# Designing a minibinder for a bacterial phosphoribosyltransferase domain

How does a small protein hold on to a surface that mixes greasy side chains, acidic groups and the exposed edge of a strand? It has to cover the nonpolar parts while finding partners for the polar groups it takes away from water. That is the problem posed by this site on a bacterial phosphoribosyltransferase domain-containing protein.

Target sequence: MTVIVDETQLNAHIKHLADDIYKTNSGNIVFLGLGDNGFILATRLSKFILQHFETTVLVGKLDVTLYKSYHNNDHFVNLGKSDISFSLQNKTVILISDQVNTGKTMIAGLNALSDYGEPLVVKCCCLIFRECMTRPIHFQYIGETIAKSVVASLTCCFYEKDGEDCVKHVVHKEDYV

Starting minibinder, 63 residues: DATEIIEKIFDDAAKKRVKSGESRKETLRAAASALRKYIDKTGKSLRITPKELKRLMQEALRR

The binder lays its second helix across target L66, Y67 and the G80–S82 loop, pairs a short strand with target V77 and L79, and brings its third helix up to target Y70 and N73. Every structure here, and every verdict on stronger, weaker or unchanged binding, is computed rather than measured. Each variant is made from the working design, meaning the best one so far.

1. Together, L35A, R36Q and D40N seem to help predicted binding greatly. All sit in helix 2. Q36 gives up arginine's salt bridge to target D63, keeps the hydrogen bond to the target G80 backbone and rests against target L66, which the shortened A35 now only grazes. N40 preserves the hydrogen bonds to target S82 and Y116 and adds packing on S82. Elsewhere, binder R29 gains hydrogen bonding to target N111, and binder I6 meets target L79. Neutral amides may be cheaper to bury here than charges, though no substitution is isolated. This becomes the working design.

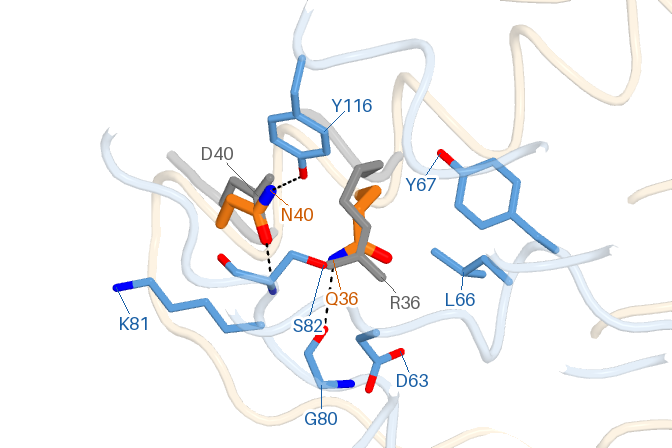
R36Q and D40N near target D63, L66, G80, S82 and Y116, with old side chains in gray, new ones in orange and target residues in blue. Each close-up shows one of several predicted models, with close polar atoms joined by dashes; the description keeps to bonds found in a majority of the models.

2. Carrying I6R, the binder is severely impaired in predicted binding. I6, in helix 1, lies against target L79, and with arginine there no reliable bound arrangement emerges. A charge is probably a poor neighbor for this leucine.

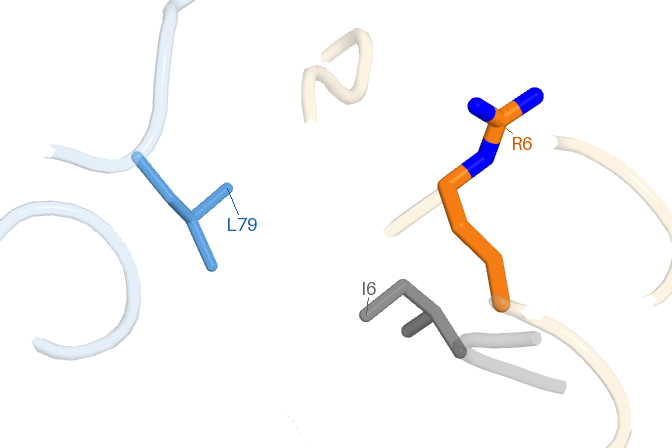
I6R beside target L79.

3. Relative to the working design, the variant with A32S and S33Y is expected to bind far worse. In helix 2, A32 touches target L66 and Y67, while S33 hydrogen-bonds to target D115. The variant cannot be placed with confidence. A hydroxyl in a nonpolar contact could be responsible, as could a large ring where serine fits.

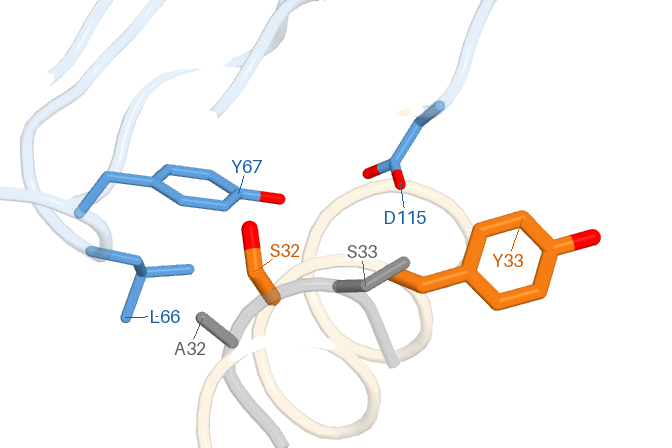
A32S and S33Y laid onto the earlier design's pose, with target L66, Y67 and D115.

4. With I39F and N40Y, predicted affinity falls sharply. Binder I39 lies on target L79 and K81, next to N40 and its hydrogen bonds to target S82 and Y116. The modelled complex becomes uncertain, perhaps because the rings crowd this end of helix 2 against the target loop.

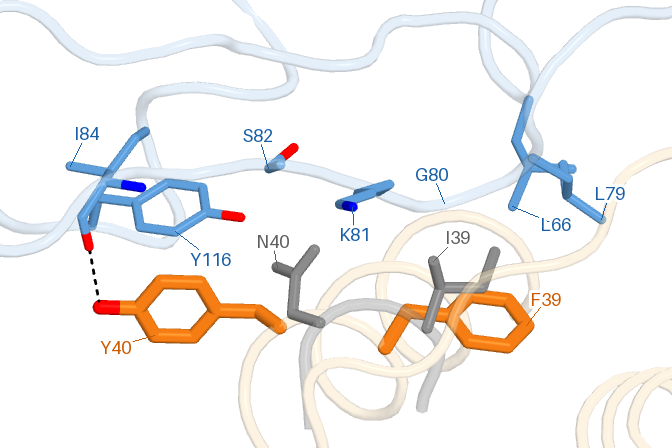
I39F and N40Y with target L79, G80, K81, S82 and Y116.

5. The pair S33R and Q36F seems to hurt predicted binding badly. It replaces the helix 2 side chains that hydrogen-bond to target D115 and the target G80 backbone, and no convincing complex results. Arginine could in principle pair with aspartate, but phenylalanine's side chain cannot replace glutamine's hydrogen bond.

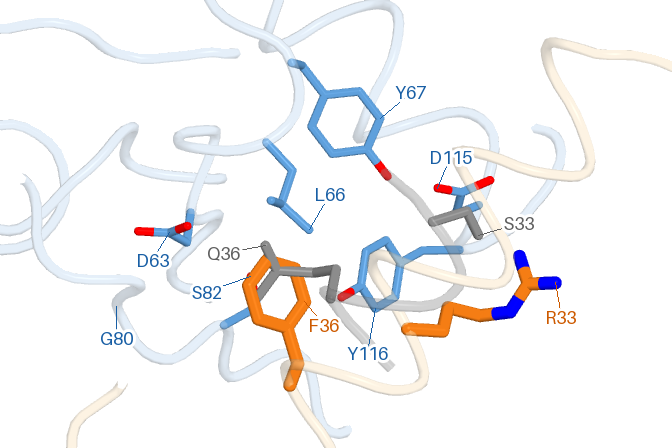
S33R and Q36F with target L66, G80 and D115.

6. Carrying Q36H, K54W and M57I, the binder is predicted to be much weaker. Binder Q36 engages target L66 and G80, whereas K54 and M57 in helix 3 only brush the target. That makes losing glutamine a plausible cause, but without a trustworthy pose the blame stays unassigned.

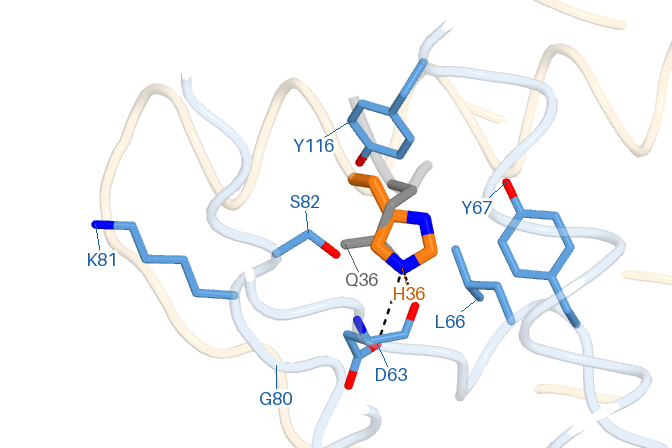
Q36H near target D63, L66 and G80.

7. Relative to the working design, I6F with R47W is expected to bind worse. Binder F6 still meets target L79. On the binder strand, W47 keeps arginine's contacts with target F76 and N78 and adds target V77. The contacts do not explain the decline.

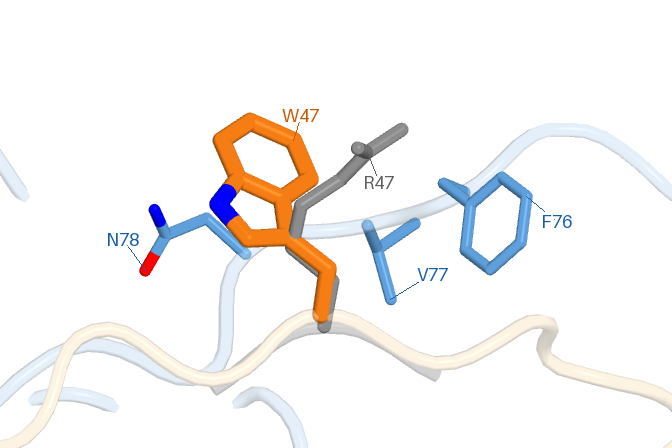
R47W alongside target F76, V77 and N78.

8. With A35I, K44E and I48V, computed affinity drops steeply. Binder I35 reaches target L66 and L79, V48 retains the strand contacts, and loop residue 44 loses a glancing touch on target L79. Meanwhile, binder R29 leaves target N111 for target D115. Added bulk at position 35 might shift helix 2, though the other substitutions may contribute.

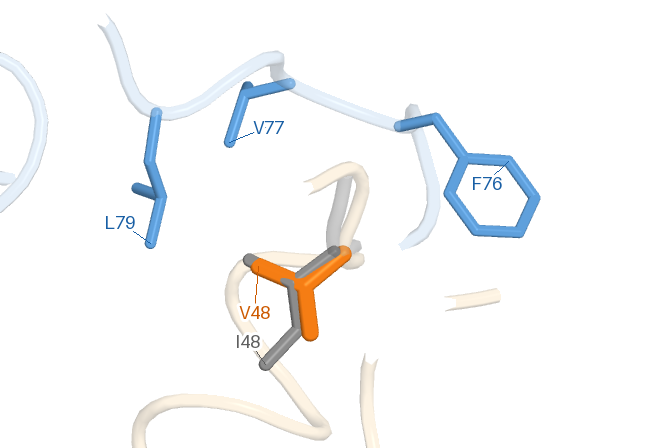
I48V with target F76, V77 and L79.

9. Combining N40D, I48V and P50A seems to hurt modelled binding. Binder D40 keeps its bond to the target S82 backbone but loses target Y116, and the shorter V48 no longer packs against target L79. At the start of helix 3, A50 trades contact with target V77 for a backbone hydrogen bond to target H75. The losses apparently outweigh the gains.

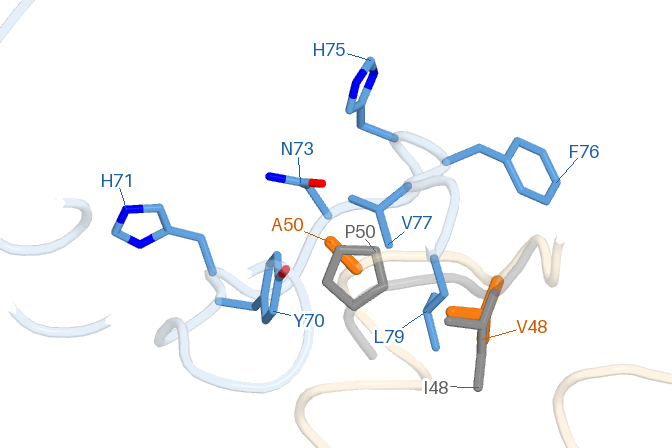
P50A and I48V with target Y70, H75, V77 and L79.

10. Carrying P50V alone, the binder is improved in predicted binding. Proline touches target Y70 and V77; valine nestles against target Y70, N73 and H75 and forms a backbone hydrogen bond with H75. Like alanine in the previous variant, it has the backbone NH that proline lacks, a likely part of the benefit. Binder K54 also gains a bond to the target Y70 backbone. P50V is carried forward.

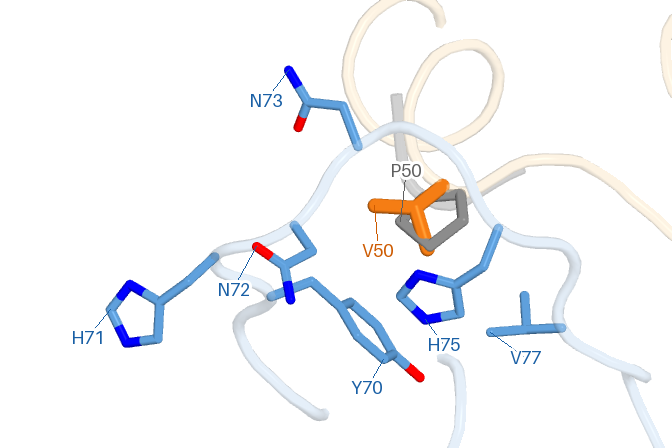
P50V among target Y70, N73, H75 and V77.

11. Relative to the working design, the variant with S33A, N40Y and K51G is predicted to bind far worse. It replaces the binder side chains that bond to target D115, S82 and Y116, and puts flexible glycine where the helix 3 backbone bonds to target N73. Any of these could explain why it finds no dependable pose.

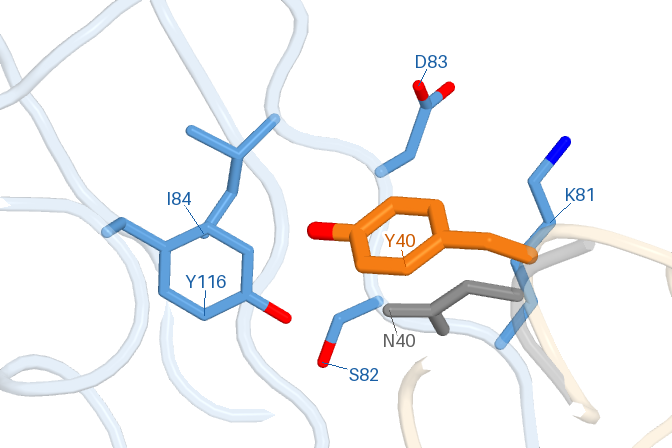
N40Y laid onto the earlier design's pose, near target K81, S82 and Y116.

12. With K16E, N40D and S45E, predicted affinity falls a long way. Binder D40 forms a salt bridge with target K81 but abandons the hydrogen bonds to target S82 and Y116. E16 in helix 1 makes no lasting contact, and loop residue E45 only skims target N78. Both returns to aspartate accompany a decline, suggesting that asparagine suits position 40, although the other added charges may matter too.

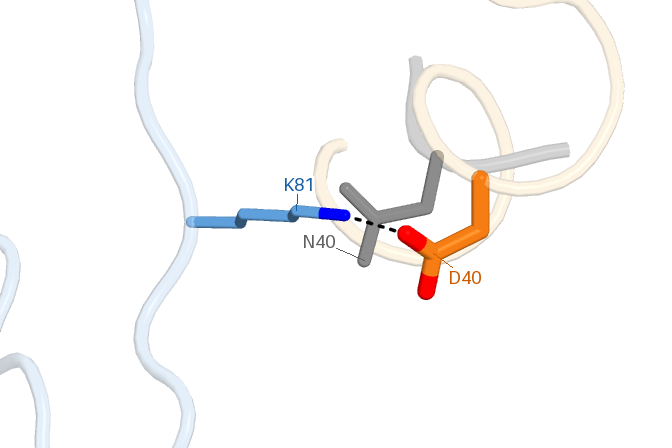
N40D beside target K81, with the old binder laid onto the new pose.

13. The pair A32I and T49R seems to help predicted binding. Both positions keep their partners: target L66 and Y67 for I32, and target F76 for R49 on the binder strand. Binder V50 also picks up target V77. Isoleucine may fill the nonpolar patch more fully, and arginine can lie along an aromatic ring, but their effects cannot be separated. Both join the working design.

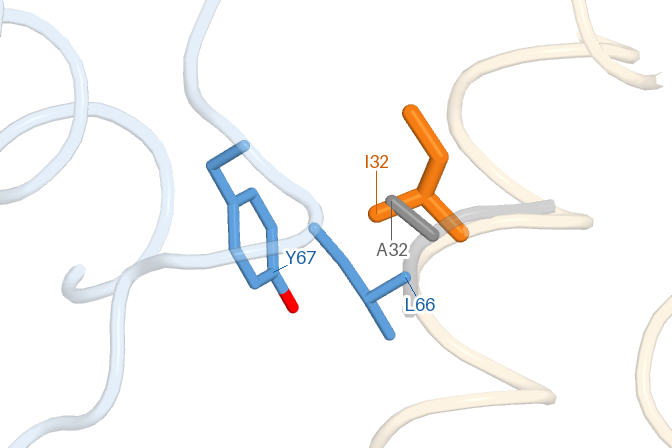
A32I against target L66 and Y67.

14. Carrying A2Y, R49F and L53Y, the binder is strongly impaired in computed binding. Binder Y2 stays off the interface, F49 spreads from target F76 to D74 and H75, and Y53 in helix 3 adds a hydrogen bond to the backbone of its packing partner, target L66. However, binder I6 loses target L79, and R29 loses a bond to target N111. The rings may win local contacts at the expense of overall fit.

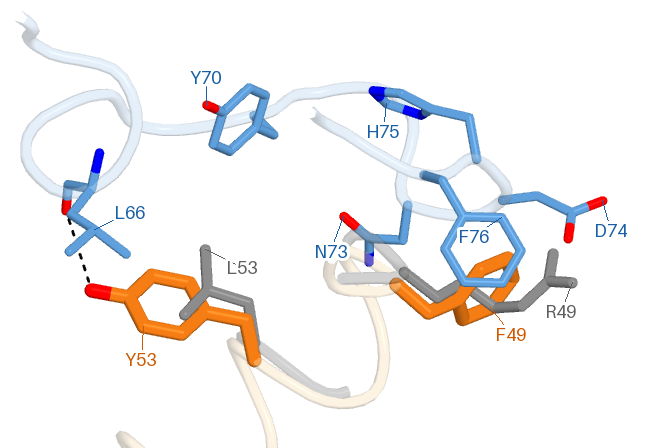
R49F and L53Y with target L66, D74, H75 and F76.

15. Relative to the working design, K54R is expected to bind about the same. This helix 3 side chain keeps its bond to the target Y70 backbone, while trading target N73 for packing along target Y70–N72 and a hydrogen bond to N72. The exchange appears even, and lysine stays.

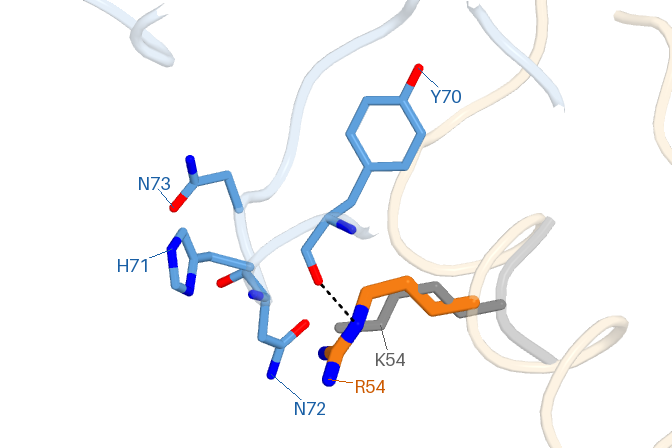
K54R beside target Y70, H71, N72 and N73.

16. With S45P, predicted affinity stays roughly where it was. Neither residue makes sustained contact with the target, and the binder loop apparently tolerates proline's rigidity. The substitution is not kept.

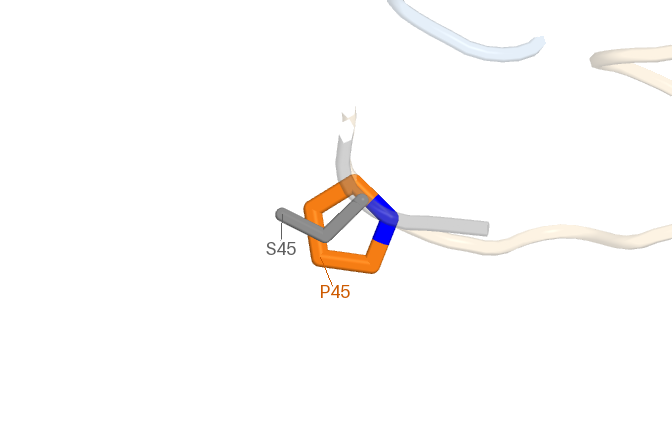
S45P, with no target residue close enough to draw.

17. Together, D1F, I32Y and K51Y seem to hurt predicted binding severely. In the working design, D1 is off the interface and K51 hardly reaches target N73, but I32 sits on target L66 and Y67. Tyrosine may be too large there, though the variant yields no reliable complex in which to check.

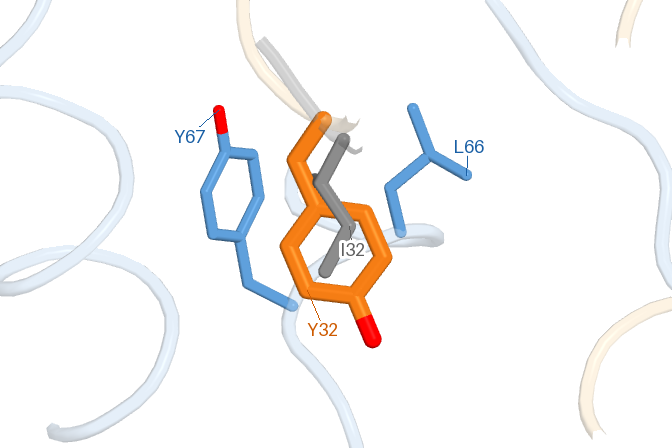
I32Y with target L66 and Y67.

18. Carrying R17A, E26Q and Y38H, the binder is improved in predicted binding. None of these positions, in helices 1 and 2, steadily touches the target before or after. Binder Q36 and M57 do gain packing against target L66, so the effect may be indirect, through how the helices settle. All three enter the working design.

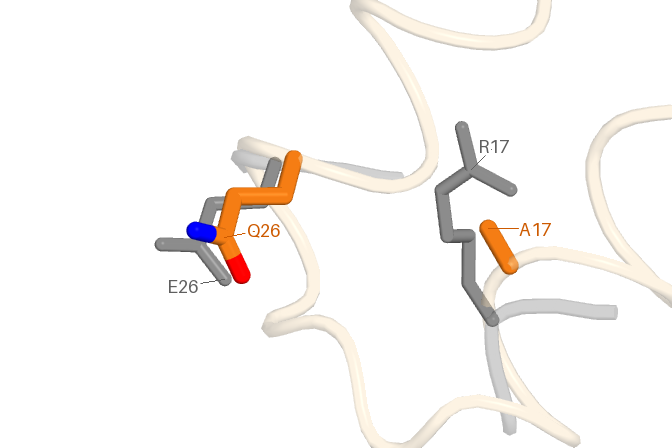
R17A and E26Q, with no target residue near enough to show.

19. Relative to the working design, E22A with A31M is predicted to bind about equally well. Loop position 22 and helix 2 position 31 remain outside the interface. Binder K51 gains contact with target N73, while I6 and M57 lose theirs with target L79 and L66, respectively. Neither substitution is kept.

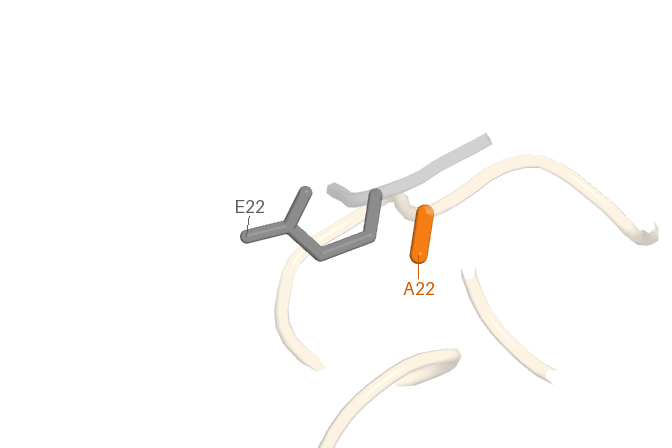
E22A, with no target residue in drawing range.

The best design overall is variant 18, which has a confidently modelled interface and is predicted to bind far better than the start. It carries R17A, E26Q, A32I, L35A, R36Q, Y38H, D40N, T49R and P50V.

Final sequence: DATEIIEKIFDDAAKKAVKSGESRKQTLRAAISAAQKHINKTGKSLRIRVKELKRLMQEALRR

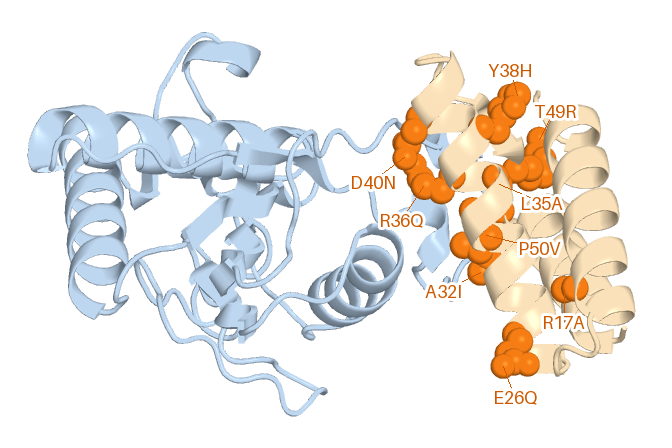
The final complex, with the target in pale blue, the binder in pale orange and side chains that differ from the start as orange spheres.

So what does this target want? Over its nonpolar patches, the predictions favor medium-sized, nonaromatic hydrophobic side chains: binder I32 on target L66 and Y67, supported by L53 and M57 on L66, and binder I6, I39, L46 and I48 around target L79. The backbones of L46 and I48 pair with the target strand, while binder R47 and R49 cover target F76. The clearest single lesson is valine at binder position 50, which offers both packing and a backbone NH for target H75.

At the target's G80–S82 loop and Y116, the predictions favor the neutral amides Q36 and N40, with a small alanine nearby at binder position 35. Binder S33 and R29 supply polar partners for target D115, with R29 also reaching target N111, and either lysine or arginine at position 54 serves the target Y70 backbone.

The predictions disfavor arginine at binder position 6, aspartate at 40, valine at 48, and aromatic rings at 32, 33, 36, 39 or 40. Apart from I6R, those warnings come from combined substitutions, so they are tendencies. Broadly, the favored designs fit snugly and preserve their hydrogen bonds, and extra contacts from larger rings are no guarantee of better predicted binding.